# Fitting a minibinder to the edge of a plant NAC domain

The site on the NAC domain of Arabidopsis thaliana NAC domain-containing protein 86 posed a problem of mixed chemistry. Aromatic and aliphatic side chains lay among glutamates, arginines and exposed backbone, so a binder had to cover greasy surface without stranding polar groups away from water.

The target sequence: LPPGFRFHPTDEELITYYLKRKINGQEIELEIIPEVDLYKCEPWDLPGKSLIPSKDQEWFFFSPRDRKYPNGSRTNRATKGGYWKATGKDRRVSWRDRAIGTKKTLVYYRGRAPHGIRTGWVMHEYRLDESECEPSAFGMQDAYALCRVFKK

The starting binder, 94 residues long: MNALLELVLRLQYGDPRRQSPAELARLMRELTRFALRAGMTVDVEATPDGRLRVTIVHDVDGLRPSVEFETGFPASAATRRLVFDAYRRAVREQ

Computed backbone of the complex, before any changes:
Amino acid sequence: LPPGFRFHPTDEELITYYLKRKINGQEIELEIIPEVDLYKCEPWDLPGKSLIPSKDQEWFFFSPRDRKYPNGSRTNRATKGGYWKATGKDRRVSWRDRAIGTKKTLVYYRGRAPHGIRTGWVMHEYRLDESECEPSAFGMQDAYALCRVFKK
Amino acid sequence: MNALLELVLRLQYGDPRRQSPAELARLMRELTRFALRAGMTVDVEATPDGRLRVTIVHDVDGLRPSVEFETGFPASAATRRLVFDAYRRAVREQ
């Protein structure tokens, strides 16, 4: 059996270690999360863009913020062959009784809205709270989102 | 790609039939030294199928982010011992 790589970070680790360091320009010594613009890729192409194969069929990416979707409240997250649609309520993530960011769940649909066909592709999109930016990165909390992609 | 990830990938995807035991030991020593200098910990244990499982943890800011991988193909007992001894020596030299 081929060897596997296991990477099971918590929501808090994704936000406070990985995403926060990325946005604040700090070194990530365990830098296994590549930067990929998720809206220039189809979800089935994403496993091949991961640096490490995952036994758990999930993949992690830093996605740069597209200026067309400021504030992250837009639901039109189109790719060439489909679109990501937010589902459910955003979840607040806290660490030591402080809100550190949010987690949004999206499902991929093939085709054009509103007639797309729901697929099994799911994304958790993590965003850093403004309060977690250092002064040198103030206002940059939306420069990247951290995305966990998997297929049900 | 940073230097740590490169060493991880060489150990994970390395083929012991094509790489000398000495080269594998060197890679393990380099990975362990790099991780320890960066303030991380490294744990290495044998698996039942003859691989080495490596866990790297960064204990920082009350968090313990980690990654875990296994070496490429199963290695002979002699090769595994040589590689494990390289890891242990690097830890002692910390």

All structures and changes in binding here came from computation, not experiment. A script chose the mutations, and each trial was compared with the reference, the best design up to that point. Residues belong to the binder unless marked as the target's.

## Around the target's acidic loop

The first trial combined Asn2 to Arg, Met40 to Ile and His58 to Tyr, and was predicted to be very harmful. In the binder's loops, Met40 had rested against target Glu29 and Leu30, while His58 had hydrogen-bonded to target Tyr17. The mutant could not be placed reliably, and no single mutation could be blamed.

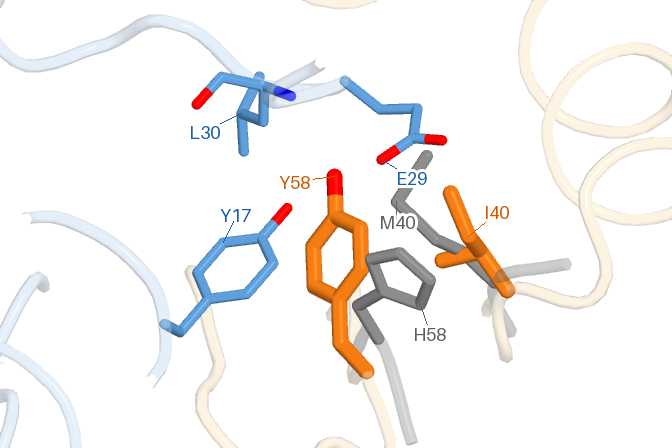
His58 to Tyr and Met40 to Ile near target Tyr17, Glu29 and Leu30, with old side chains gray, new ones orange and target residues blue. Here and below, any dashes link polar atoms that lie close in one sampled model; the description keeps to bonds found in a majority of the models.

Ala3 to Arg, in the first helix, was predicted to be harmless but brought no gain and was dropped. Neither side chain held a lasting contact with the target.

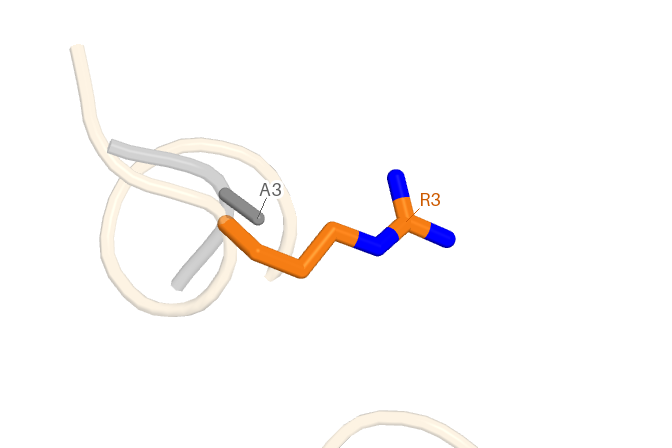
Ala3 to Arg, with no target residue close enough to draw.

Phe34 to Asn, in the second helix, was expected to enhance affinity slightly and gave a new reference. The ring had only grazed target Glu29, and Asn made no stable contact. Leu4 and Leu5 settled onto target Leu30 as Met40 left it, suggesting an indirect benefit.

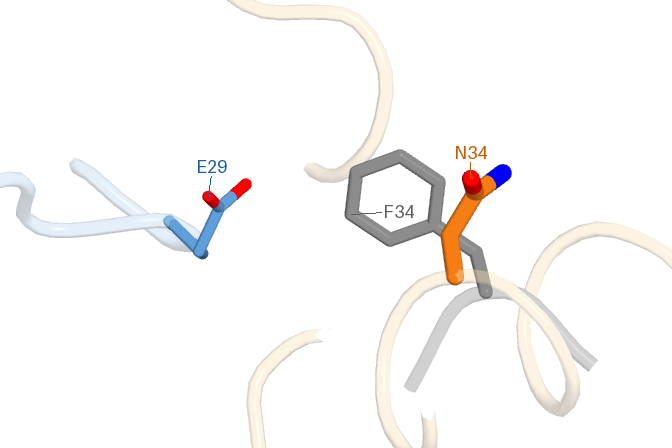
Phe34 to Asn beside target Glu29.

## The binder's loops and supporting framework

Changing Pro65 to Tyr, just before the third strand, was expected to reduce affinity sharply. Proline had nestled against target Tyr17 and Tyr18. Tyrosine reached target Glu13 and hydrogen-bonded to target Thr16, but lost target Tyr18, while Val60 slipped off target Tyr17. The compact proline ring probably fitted this aromatic surface better.

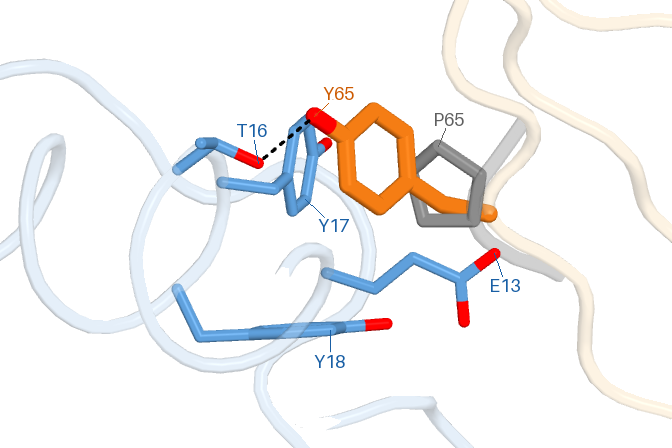
Pro65 to Tyr among target Glu13, Thr16, Tyr17 and Tyr18.

Thr32 to Val was expected to leave affinity about the same and was not kept. This second-helix position engaged the target in neither form.

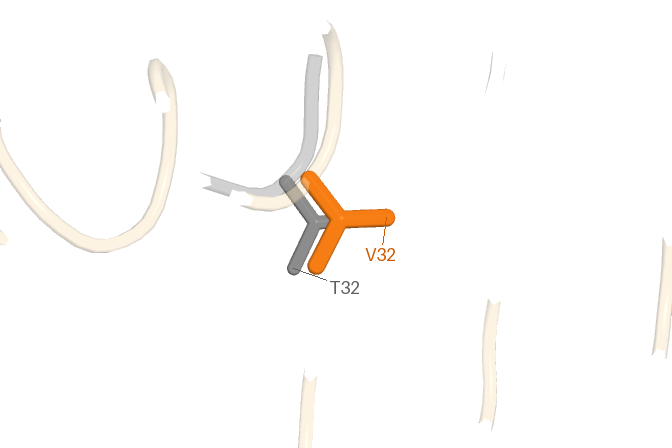
Thr32 to Val, with no target residue nearby.

In the second strand, Ile56 to Tyr was predicted to be harmful. Tyrosine pressed against target Leu30, which isoleucine had only brushed, but Leu5 lost that same leucine and Gln12 lost target Phe5. The larger ring may have unsettled the first helix.

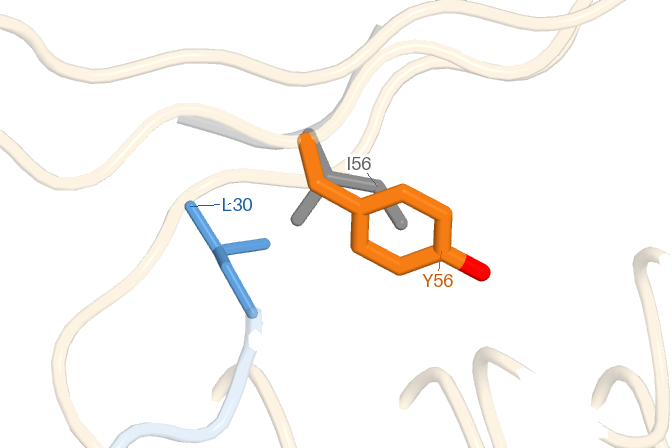
Ile56 to Tyr next to target Leu30.

Gln12 to Leu with Tyr87 to Met was expected to reduce affinity greatly. Gln12, in the first helix, had lain against target Phe5, whereas leucine found no steady partner. Position 87, in the third helix, had none before or after. The binder shifted, forming salt bridges from Arg37 to target Glu27 and Glu29 while Leu4 and Leu5 left target Leu30.

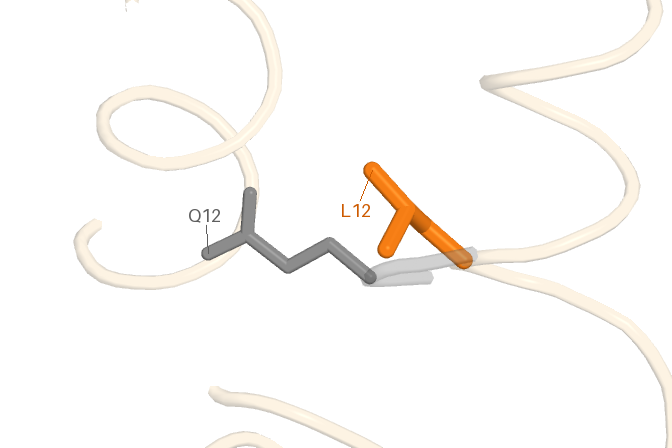
Gln12 to Leu, with the old binder overlaid on the new pose and no target residue in range.

Pairing Asn2 to Asp with Leu63 to Glu was predicted to be harmful. Asn2 had hydrogen-bonded to the backbone of target Glu29, and Leu63 had leaned on target Thr16 and Trp95. Both loop positions lost their contacts, and the binder sat differently. Adding charge where leucine had covered tryptophan was a plausible cause, though not an isolated one.

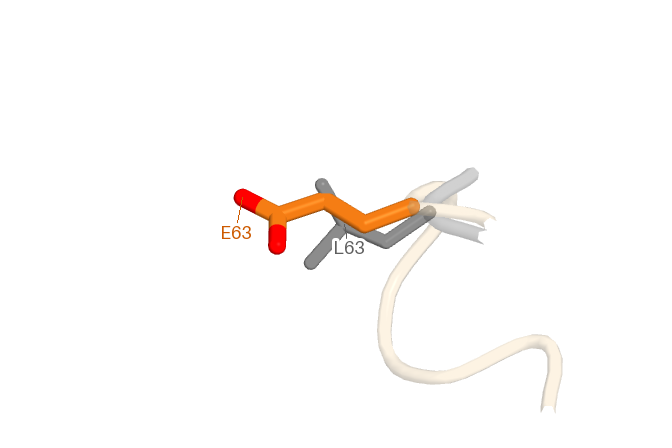
Leu63 to Glu, with the old binder superimposed on the new pose and no target residue close by.

## The target's N-terminal segment

Gln12 to Lys was expected to enhance affinity and was carried forward. Lysine kept the contact with target Phe5, added target Gly4 and hydrogen-bonded to the backbone of target Pro3. Its long hydrocarbon stem and terminal amine seemed suited to a ring beside exposed carbonyls. Glu68 also gained a salt bridge with target Arg6.

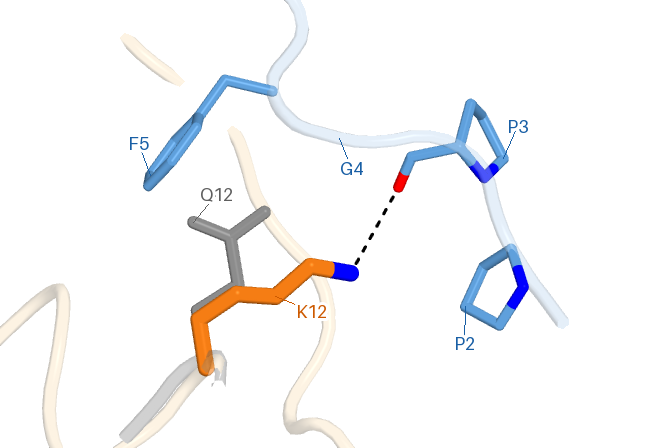
Gln12 to Lys alongside target Pro2, Pro3, Gly4 and Phe5.

Next came Asn2 to Asp with Lys12 to Tyr, a pair predicted to be helpful, and both entered the reference. Tyr12 lay against target Pro2, Phe5 and Pro53 and hydrogen-bonded to the backbone of that Pro2. At position 2, the hydrogen bond moved from the backbone of target Glu29 to that of target Glu31, bringing two negative charges together. Aromatic rings stack well on prolines, making tyrosine the likelier contributor, but this trial could not separate the two.

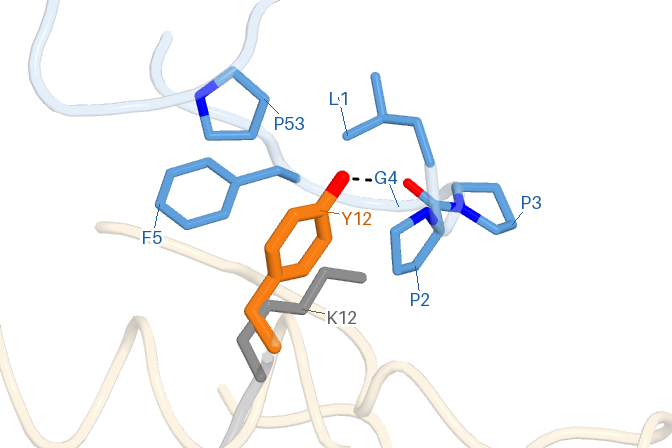
Lys12 to Tyr with target Leu1 through Phe5 and Pro53.

Together, Asp61 to Tyr, Ser66 to Asn and Val67 to Met were predicted to be severely harmful. The first two positions had only skimmed the target, but Val67, on the third strand, had sat among target Phe5, Phe7, Leu30 and Ile32. Methionine may have overfilled that space, although no dependable bound structure emerged to check this.

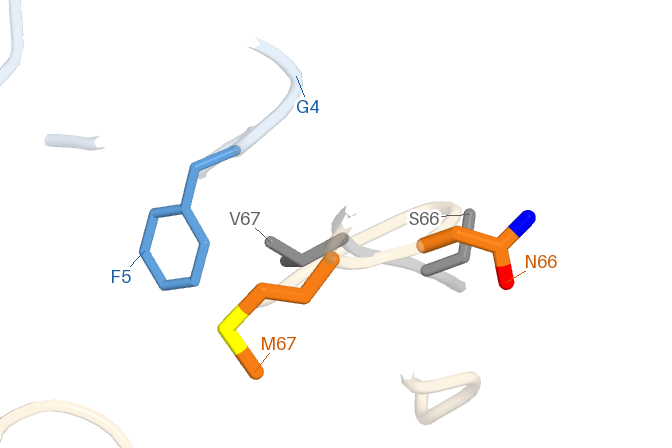
Val67 to Met and Ser66 to Asn near target Gly4 and Phe5, with the old binder laid onto the new pose.

## The first helix and outlying loops

Leu5 to His with Gly72 to Leu was expected to reduce affinity. Leu5 had bridged target Leu30 and Leu51, whereas histidine met target Glu31 instead. Loop position 72 stayed marginal, so the likelier cost was putting a polar ring between two leucines.

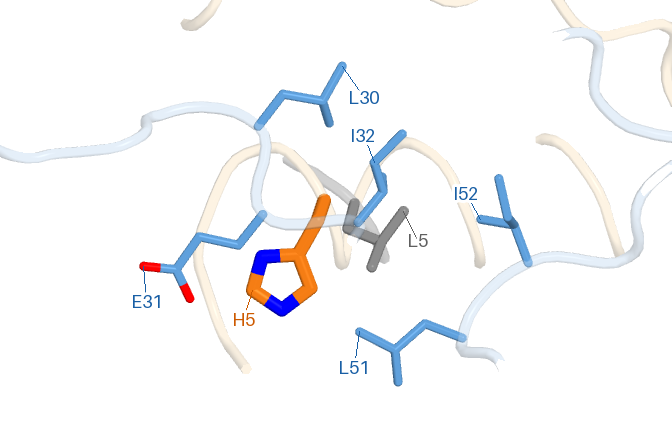
Leu5 to His amid target Leu30, Glu31, Ile32, Leu51 and Ile52.

The combination of Ala3 to Arg, Asp59 to Glu and Phe73 to Val was predicted to be helpful and became the reference. None of these positions touched the target steadily, before or after, so their own contacts did not explain the result. Elsewhere, Arg51 and Glu70 gained hydrogen bonds to the backbone of target Leu1 and Gly4, respectively, while Tyr12 released target Pro2.

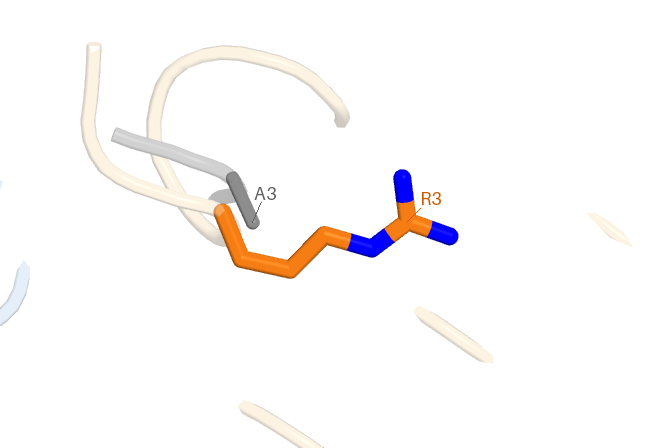
Ala3 to Arg, with no target residue within drawing distance.

Reverting Asp2 to Asn was expected to enhance affinity a little and was retained. Aspartate had hydrogen-bonded to the backbone of target Glu31, close to its acidic side chain. The neutral amide bonded to the backbone of target Ile28 and Glu29 instead, presumably relieving repulsion. This also supported Tyr12 as the source of the earlier paired gain.

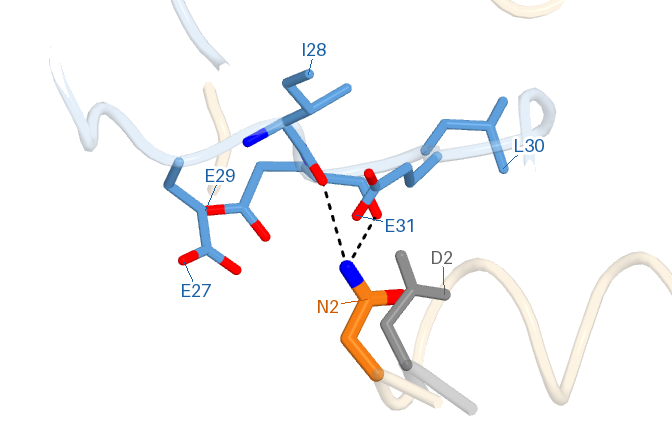
Asp2 to Asn beside target Glu27 through Glu31.

Leu63 to Ile was predicted to be harmless, and the reference stayed as it was. Both isomers covered target Glu13, Thr16 and Trp95, and isoleucine's added contact with target Tyr17 made no evident difference.

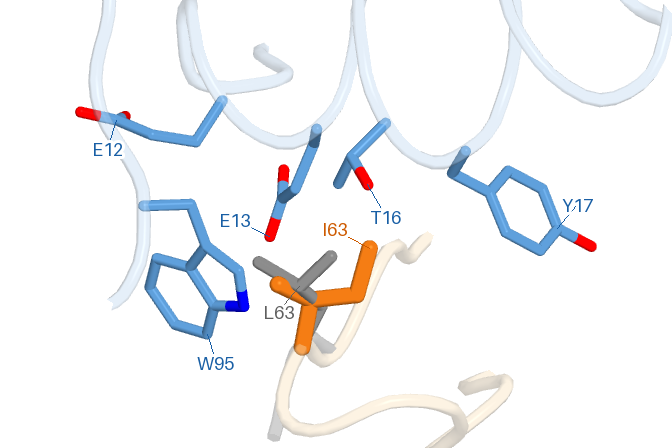
Leu63 to Ile with target Glu12, Glu13, Thr16, Tyr17 and Trp95.

With Tyr13 to Arg, expected affinity was essentially unchanged, and the mutation was set aside. Either side chain hydrogen-bonded to the backbone of target Leu51, which may explain the tolerance, even though Tyr12 lost a hydrogen bond to target Pro3 and Glu68 its salt bridge.

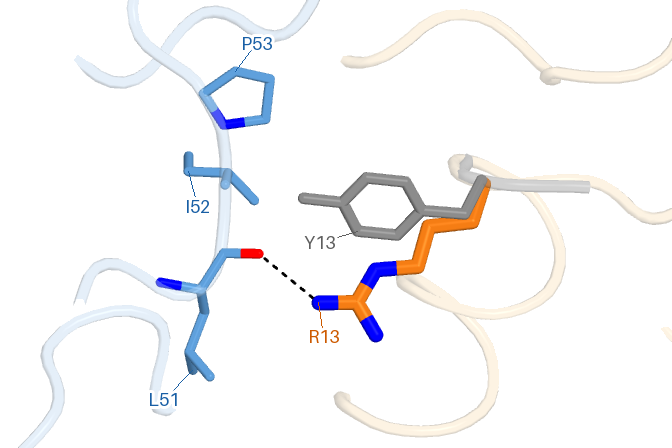
Tyr13 to Arg near target Leu51, Ile52 and Pro53.

## The whole interface

The best design overall: MNRLLELVLRLYYGDPRRQSPAELARLMRELTRNALRAGMTVDVEATPDGRLRVTIVHEVDGLRPSVEFETGVPASAATRRLVFDAYRRAVREQ

It carried Ala3 to Arg, Gln12 to Tyr, Phe34 to Asn, Asp59 to Glu and Phe73 to Val. Its interface was modelled with confidence, and it was predicted to bind far better than the start.

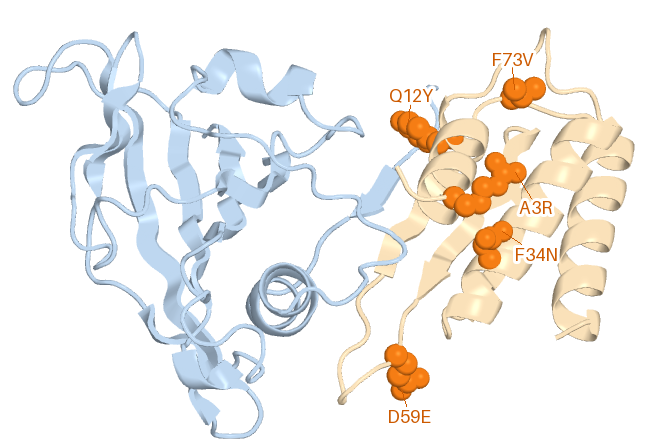
The final complex, with the target pale blue, the binder pale orange and side chains that differ from the start as orange spheres.

The predictions favored a hydrophobic center, with Leu4, Leu5, Val8, Ile56, Val67 and Phe69 covering the patch around target Phe5 and Leu30. Beside it, Glu68 and Glu70 paired backbone to backbone with target Arg6 and Gly4. His58, Val60 and a compact Pro65 met target Tyr17, while either leucine or isoleucine at 63 covered target Trp95.

At the rim, they favored a residue at 12 that could both pack and donate a hydrogen bond, apparently best tyrosine, along with a neutral amide at 2 and a hydrogen-bond donor at 13. They argued against tyrosine at 56 or 65 and, mildly, an acid at 2. Less certainly, because these came in combinations, they warned against histidine at 5, leucine at 12, glutamate at 63 and disturbing Met40, His58 or Val67.